# Side-chain replacements in a minibinder against a Streptomyces PadR-domain protein

An arginine stands out from a helix of the target, offering a partner both a positive charge and a long hydrocarbon stem. Beside it lie a methionine and an alanine, and beyond them a stretch rich in proline, serine and glycine. The target is a Streptomyces transcription regulator containing a PadR N-terminal domain, and the binder is a helical minibinder of 93 residues. All structures described here, and every gain, loss or lack of change in binding, are computed rather than measured.

Target sequence: MSYPFRVTDATVDVVEALLSGDDELYGLKIAKSINRPSGSVVPILMRLEACGWVLSEWEQDGAVRGPRRRFYRLHADHVAEARRLVSERKTAPKKAHSGILQPGLGGAR

Starting binder sequence: SDAEKRQAFLDNFQQMFKEHMEFKDKIEKHGYDKLSKADQKKFKQALKDYKKVKKEYKALPKKKKFSPEEWFALSDKMIDVKEVMFRLVAKIN

This is the structural model for those sequences.
């Protein structure tokens, strides 16, 4: 399955967090839940939004005068693909080379 | 708008650079000797890769035309550096 973004462990972790059904996910909250730095999570979210997998919006509560948070959620049209992506990682072998380093299929000629 | 998207990239890169320096300091001060020789080599390479990203980051705003694709490509390089650093920090905790 090809995807409109680089598939990395960090990206799949972010997609898995978005599948949780929590409707108040912001970058730092996602980063904490997957134990990764927020600086790595935000550009992944920006890429997912650019390709249409993620929607975002500013927090609308006017009662707070502090910095507004940017909430993120999966677009409904991509939830099934997101579930498949997470499932594929869970069943995929760790390291594409069976314990012997080879210049690999990632270098398709 | 392009201006808002450009500012988001700038803010995010500043955060990624701050986190890189925090990881670098932690490894150098508390854990470099705990790393295998192979992981020490990965650490040194990540420091070199960071410097290349930083140089490209300084050059990119000088272009007159905003290109989200160029900014995403540079983000990918920085994320790759941070993934290495993140894994190394996990090994010394």
């Amino acid at each position: 399955m090809s995807y409109p973004f680089r598939v990395t462990d960090a990206t799949v972790d972010v997609v898995e967090a978005l599948l949780s059904g929590d409707d108040e996910l912001y970058g730092l909250k996602i980063a904490k839940s997957i134990n990764r730095p927020s600086g790595s999570v935000v550009p992944i979210l920006m890429r997912l939004e650019a390709c249409g997998w993620v929607l975002s919006e500013w927090e609308q509560d006017g009662a707070v005068r502090g910095p507004r948070r940017r909430f993120y959620r999966l677009h409904a049209d991509h939830v099934a693909e997101a579930r498949r992506l997470v499932s594929e990682r869970k069943t995929a072998p760790k390291k594409a080379h069976s314990g012997i380093l080879q210049p690999g299929l990632g270098g398709a000629r | 708008s392009d201006a808002e998207k450009r500012q988001a990239f700038l803010d995010n890169f500043q955060q990624m650079f701050k986190e890189h320096m925090e990881f670098k300091d932690k490894i150098e001060k508390h854990g470099y000797d705990k790393l295998s020789k192979a992981d020490q080599k990965k650490f040194k390479q990540a420091l070199k890769d960071y410097k290349k990203v930083k140089k490209e980051y300084k050059a990119l705003p000088k272009k007159k035309k905003f290109s989200p694709e160029e900014w995403f490509a540079l983000s990918d390089k920085m994320i790759d550096v941070k993934e290495v650093m993140f894994r190394l920090v996990a090994k010394i905790n």

In the starting model, the binder's first helix lies along the target from Pro37 to Met46. Its third helix reaches target Arg6, the loop from Asn35 to Pro37, and the helical face bearing Arg47. Each mutant is made from, and compared with, the running best, initially this starting design. All replacements are in the binder.

## Phe9 to Asp

As a variant of the running best, Phe9 to Asp is predicted to be a much weaker binder. Phe9, in the first helix, rests against target Met46. The aspartate still reaches that methionine but presents a charge to a nonpolar side chain, probably paying to shed water with little in return. Binder Phe23 also loses its contact with target Pro37. Phe9 is retained.

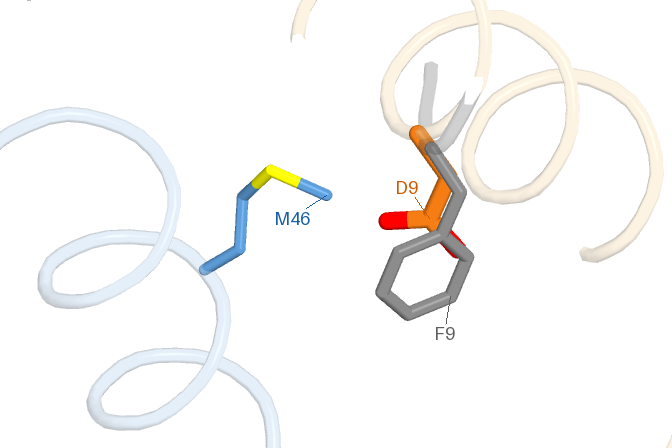
Phe9 to Asp beside target Met46, with the old side chain in gray, the new one in orange and the target in blue. Dashes in these pictures mark polar contacts in a single prediction; the text goes by what most predictions agree on, which may be fewer bonds.

## Glu19 to Asp and Phe72 to Asp

The model suggests that Glu19 to Asp with Phe72 to Asp leaves affinity far lower than before. In the running best, Glu19 of the first helix hydrogen-bonds to target Ser38 and the Gly39 backbone. Phe72 of the third helix covers target Met46, Arg47 and Ala50, and its backbone hydrogen-bonds to Arg47. The mutant cannot be placed reliably on the target, so its contacts are unknown. Shorter reach at position 19 and loss of the ring at 72 could each contribute, and neither replacement is kept.

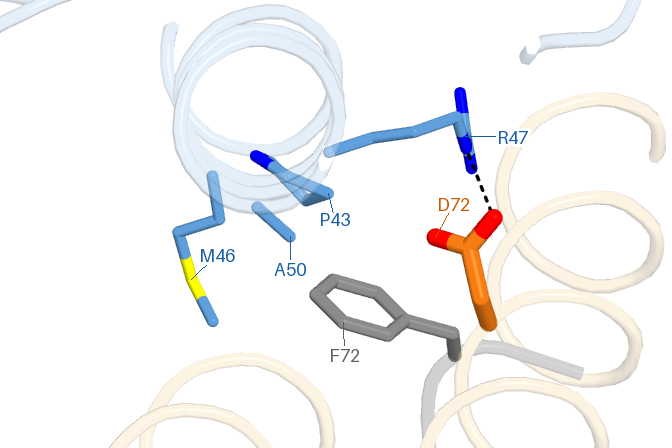
Phe72 to Asp, with target Pro43, Met46, Arg47 and Ala50.

## Gln15 to Asn and Asp80 to Ser

In the calculation, Gln15 to Asn with Asp80 to Ser appears to compromise binding severely. Gln15, in the first helix, only grazes target Ser38 and Gly39, whereas Asp80, in the third, forms a salt bridge with target Arg6. Neither new residue holds a steady contact. The lost charge pair is the likelier cause, although the replacements are not tested separately. Both are dropped.

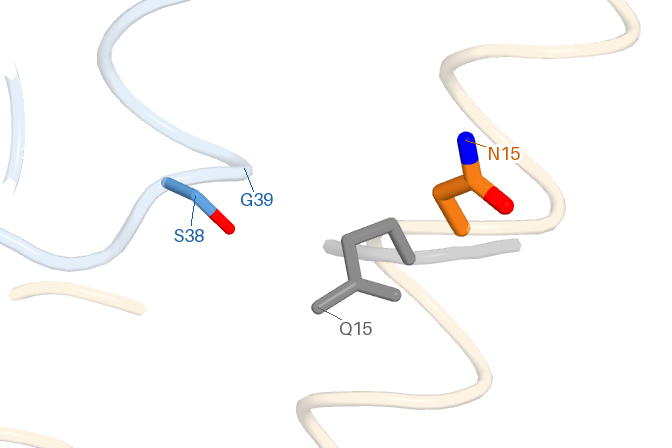
Gln15 to Asn, with target Ser38 and Gly39.

## Lys82 to Asn

The predicted outcome of Lys82 to Asn for engagement of the target is an improvement. Lys82, in the third helix, lies against target Pro37, while the shorter asparagine just brushes target Ser40. These contacts do not explain the gain, though removing a positive charge near an arginine-rich surface may help. This mutant becomes the running best.

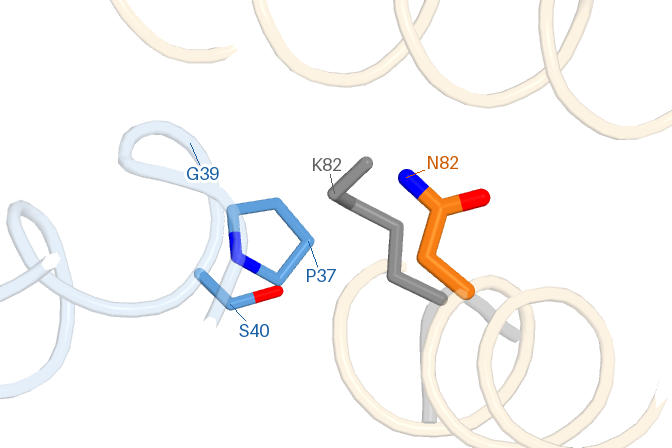
Lys82 to Asn, with target Pro37, Gly39 and Ser40.

## Phe72 to Glu and Arg87 to Glu

With Phe72 to Glu and Arg87 to Glu, the modelled association seems to deteriorate sharply. Glu72 only skims target Arg47 and Ala50, giving up the ring's broad packing. Farther along the third helix, Arg87 sits near the like charge of target Arg36, but Glu87 finds no lasting partner, and binder Glu83 loses its salt bridge to that arginine. Added negative charge apparently cannot make up for these losses, and the running best stands.

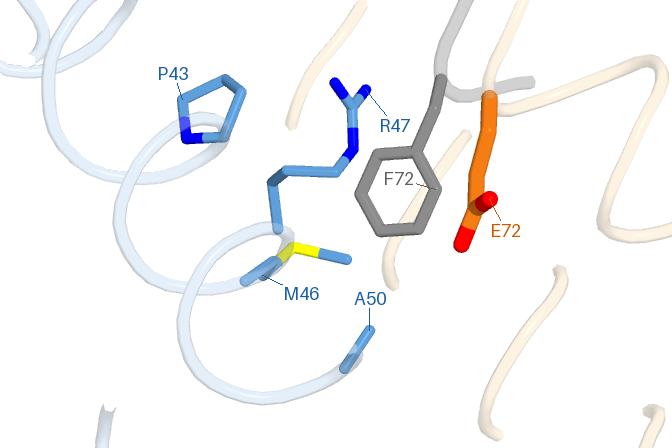
Phe72 to Glu, with target Pro43, Met46, Arg47 and Ala50.

## Phe72 to Ser and Phe86 to Ser

The mutant combining Phe72 to Ser and Phe86 to Ser is computed to be a weaker binder than the running best. Ser72 keeps the backbone hydrogen bond to target Arg47 and bonds to it through the side chain too, while binder Ala8 gains contact with target Met46. Ser86, also in the third helix, no longer reaches target Pro37 as Phe86 does. The new contacts seem not to repay the lost aromatic packing, and both phenylalanines stay.

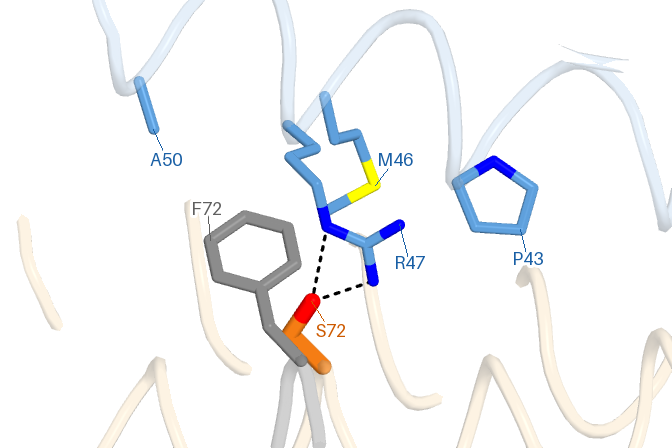
Phe72 to Ser, with target Pro43, Met46, Arg47 and Ala50.

## Phe72 to Ala

The model suggests that Phe72 to Ala leaves affinity lower than before. Alanine makes no persistent contact where the ring spans target Met46, Arg47 and Ala50. The binder shifts, and its Met16 meets target Pro43. Because this replacement is made alone, it indicates that the ring itself contributes. It is not carried forward.

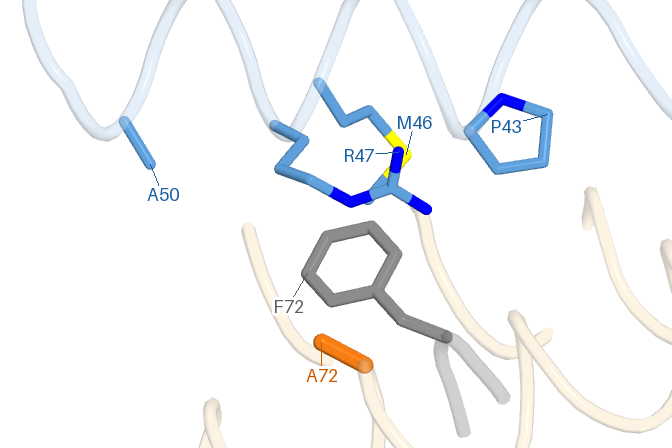
Phe72 to Ala, with target Pro43, Met46, Arg47 and Ala50.

## Phe72 to Ile

In the prediction, Phe72 to Ile appears to compromise binding greatly. Of the ring's contacts, only a glancing touch on target Arg47 remains, and the binder again moves on the target. Hydrophobicity alone seems insufficient: a side chain branched close to the backbone probably cannot lie across this patch as a flat ring does. The running best is unchanged.

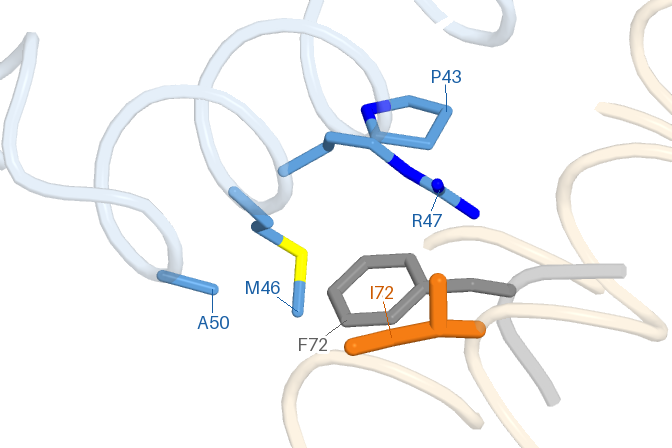
Phe72 to Ile, with target Pro43, Met46, Arg47 and Ala50.

## Glu19 to Ser

The computed outcome of Glu19 to Ser for engagement of the target is a loss. Glutamate hydrogen-bonds to the backbone of target Gly39, whereas serine makes only faint contact with target Pro37 and Gly39 and is probably too short to form that bond. Binder Met16 gains contact with target Pro43, but the mutant is set aside.

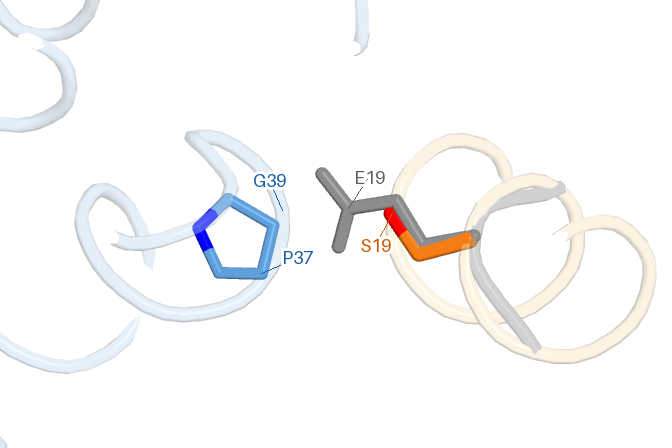
Glu19 to Ser near target Pro37 and Gly39, with the old binder laid onto the new pose.

## Glu19 to Phe

With Glu19 to Phe, the predicted association seems to deteriorate markedly. The ring sits against target Gly39, and binder Met16 again meets target Pro43, but the hydrogen bond is gone. Covering a polar backbone group without satisfying it may cost more than leaving it open to water, which would fit the milder loss with serine. Glu19 is retained.

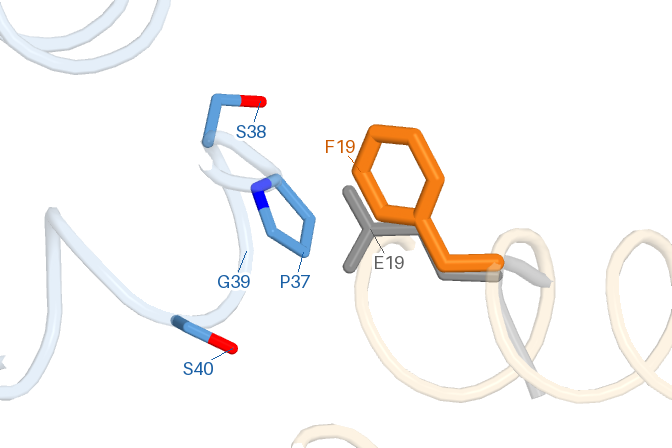
Glu19 to Phe, with target Pro37, Ser38, Gly39 and Ser40.

## Ala38 to Lys

As a variant of the running best, Ala38 to Lys is expected to be about as effective a binder. This position is in the binder's second helix, and neither side chain steadily engages the target, which probably explains the tolerance. Contact between binder Met16 and target Pro43 appears here too, without evident benefit. The replacement is not adopted.

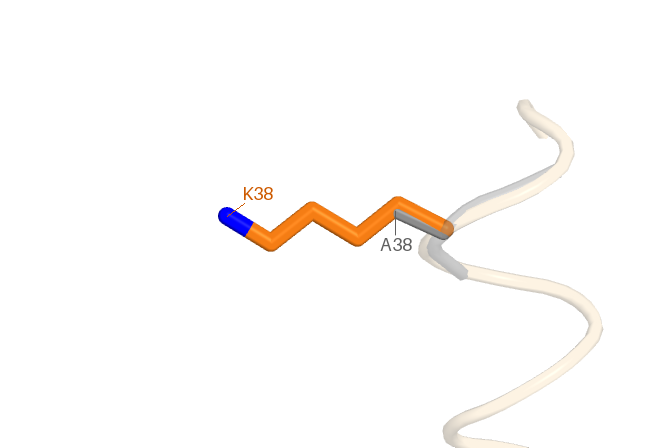
Ala38 to Lys, with the old binder laid onto the new pose and no target residue close enough to be drawn.

## Phe72 to Gln and Arg87 to Ser

The model suggests that Phe72 to Gln with Arg87 to Ser leaves affinity much lower than before. Gln72 leans on target Arg47 but loses the backbone hydrogen bond and the packing against target Met46 and Ala50. Ser87 removes the like charge near target Arg36 without making a stable contact, and binder Ala8 picks up target Met46. The single replacements at position 72 make the missing ring a plausible cause, though position 87 may share in it. Neither change is kept.

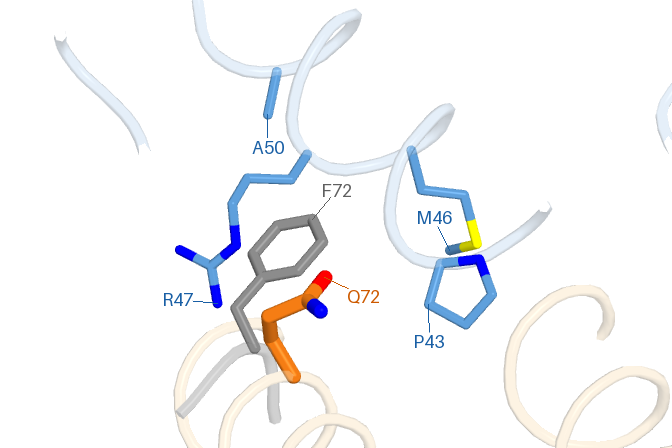
Phe72 to Gln, with target Pro43, Met46, Arg47 and Ala50.

## Asp76 to Leu and Arg87 to Trp

As computed, Asp76 to Leu with Arg87 to Trp appears to compromise binding heavily. Asp76, in the third helix, forms a salt bridge with target Arg47, while leucine merely rests against target Arg6. Trp87 finds no steady partner. The backbone hydrogen bond from binder Phe72 to target Arg47 also disappears, as does the salt bridge from binder Asp80 to target Arg6. Asp76 may therefore organize a wider polar network, although this pair does not isolate its role. The mutant is discarded.

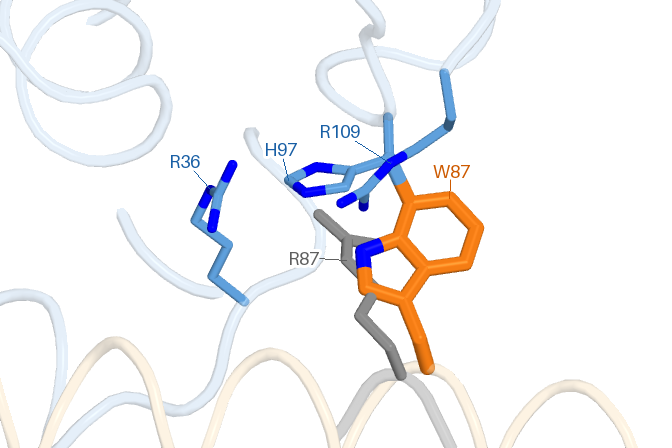
Arg87 to Trp, with target Arg36, His97 and Arg109.

## Met16 to His and Ser75 to Leu

The predicted outcome of Met16 to His with Ser75 to Leu is a large loss of engagement. In the running best, Met16 of the first helix lies over target Gly39, and Ser75 of the third lightly touches target Pro43. The mutant yields no trustworthy bound arrangement, so contacts cannot explain the result. A rigid, polar histidine or a bulkier leucine might fit poorly where the chains approach closely. Both are dropped.

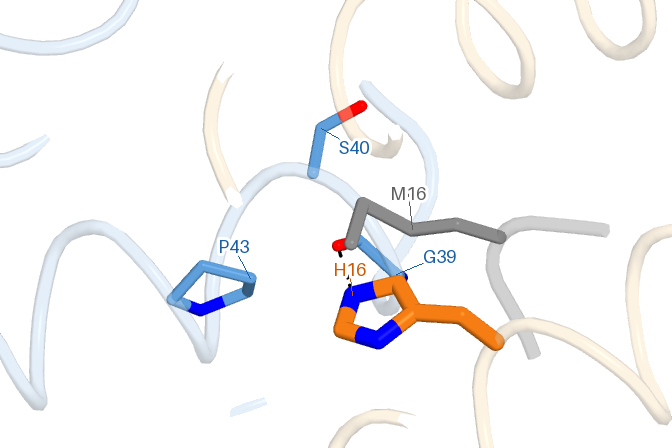
Met16 to His, with target Gly39, Ser40 and Pro43.

## Pro68 to Gln and Ile79 to Leu

With Pro68 to Gln and Ile79 to Leu, the modelled association seems to improve. Both lie in the third helix. Pro68 has no regular contact with the target, whereas Gln68 just reaches target Ala50. Leu79 lies against target Ser40 and Pro43, as isoleucine does, and binder Ala8 gains contact with target Met46. Leucine may fit this surface better, or either change may favor the helix, but the credit cannot be divided. The mutant, which also carries Asn82, becomes the running best.

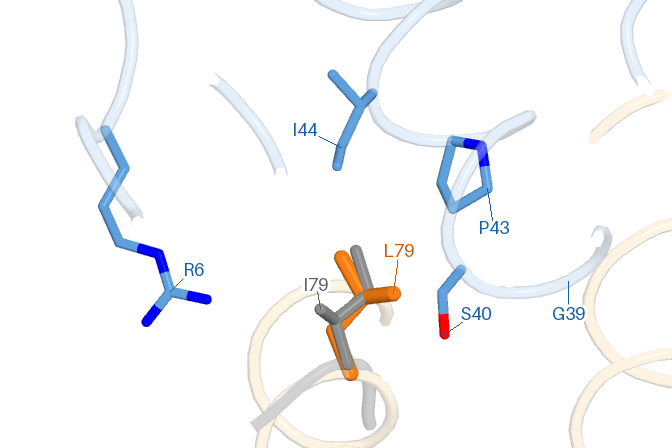
Ile79 to Leu, with target Arg6, Gly39, Ser40, Pro43 and Ile44.

## Phe72 to Arg

As a variant of the running best, Phe72 to Arg is predicted to be a far weaker binder. Arg72 touches target Arg47 but sets a like charge beside it and no longer covers target Met46 or Ala50. Binder Asp76 loses its packing and salt bridge with target Arg6, and binder Ala8 leaves target Met46, although binder Met16 gains target Pro43. Repulsion probably compounds the loss of the ring. Phe72 is retained.

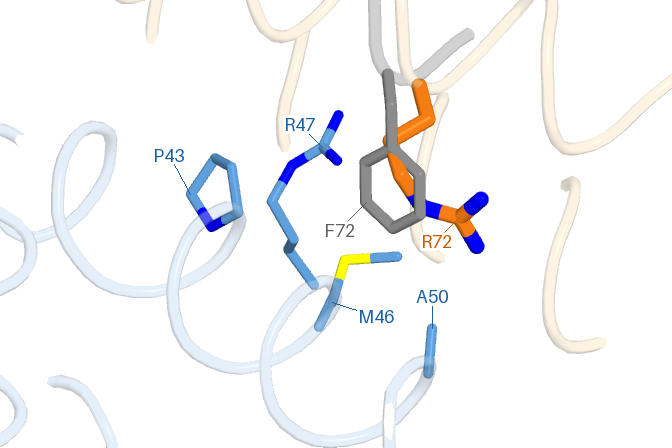
Phe72 to Arg, with target Pro43, Met46, Arg47 and Ala50.

## The resulting design and the target's preferences

The best design overall carries Pro68 to Gln, Ile79 to Leu and Lys82 to Asn. It is predicted to bind far better than the start, and its interface is modelled with confidence.

Final binder sequence: SDAEKRQAFLDNFQQMFKEHMEFKDKIEKHGYDKLSKADQKKFKQALKDYKKVKKEYKALPKKKKFSQEEWFALSDKMLDVNEVMFRLVAKIN

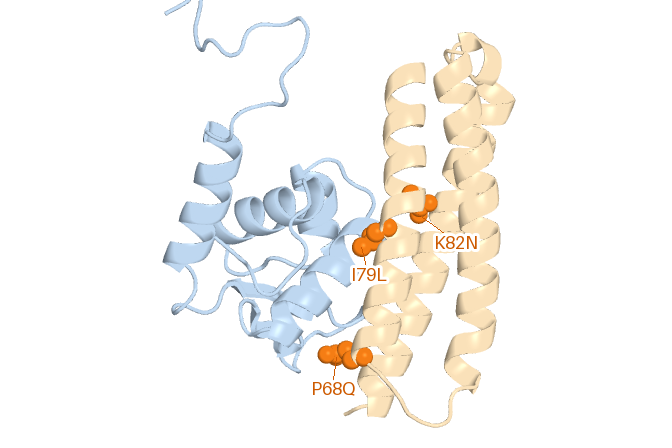
The whole final complex, with the target in pale blue, the binder in pale orange and the side chains that differ from the start as orange spheres.

The predictions favor a binder with phenylalanine at position 72, spread across target Met46, Arg47 and Ala50, and another at position 9 against target Met46. At binder position 19 they favor glutamate, a hydrogen-bond acceptor long enough to reach the target backbone at Ser38 and Gly39. The final model also places binder Met16 over target Gly39, Leu79 against target Ser40 and Pro43, and the rings of Phe23 and Phe86 against target Pro37. Binder Asn12 hydrogen-bonds to the target Gly39 backbone and touches target Val42 and Pro43.

Around this packing, the predictions favor well-placed charges: binder Asp76 pairs with target Arg6 and Arg47, Asp80 with target Arg6, Glu83 with target Arg36, and Arg87 with target Asp9, though none is tested alone. At binder position 82, neutral asparagine is preferred to lysine. The predictions argue against trading the ring at 72 for a small, branched, polar or charged side chain, putting an acid at 9, placing a short or nonpolar residue at 19 and, on the evidence of paired replacements, removing the acids that face the target's arginines.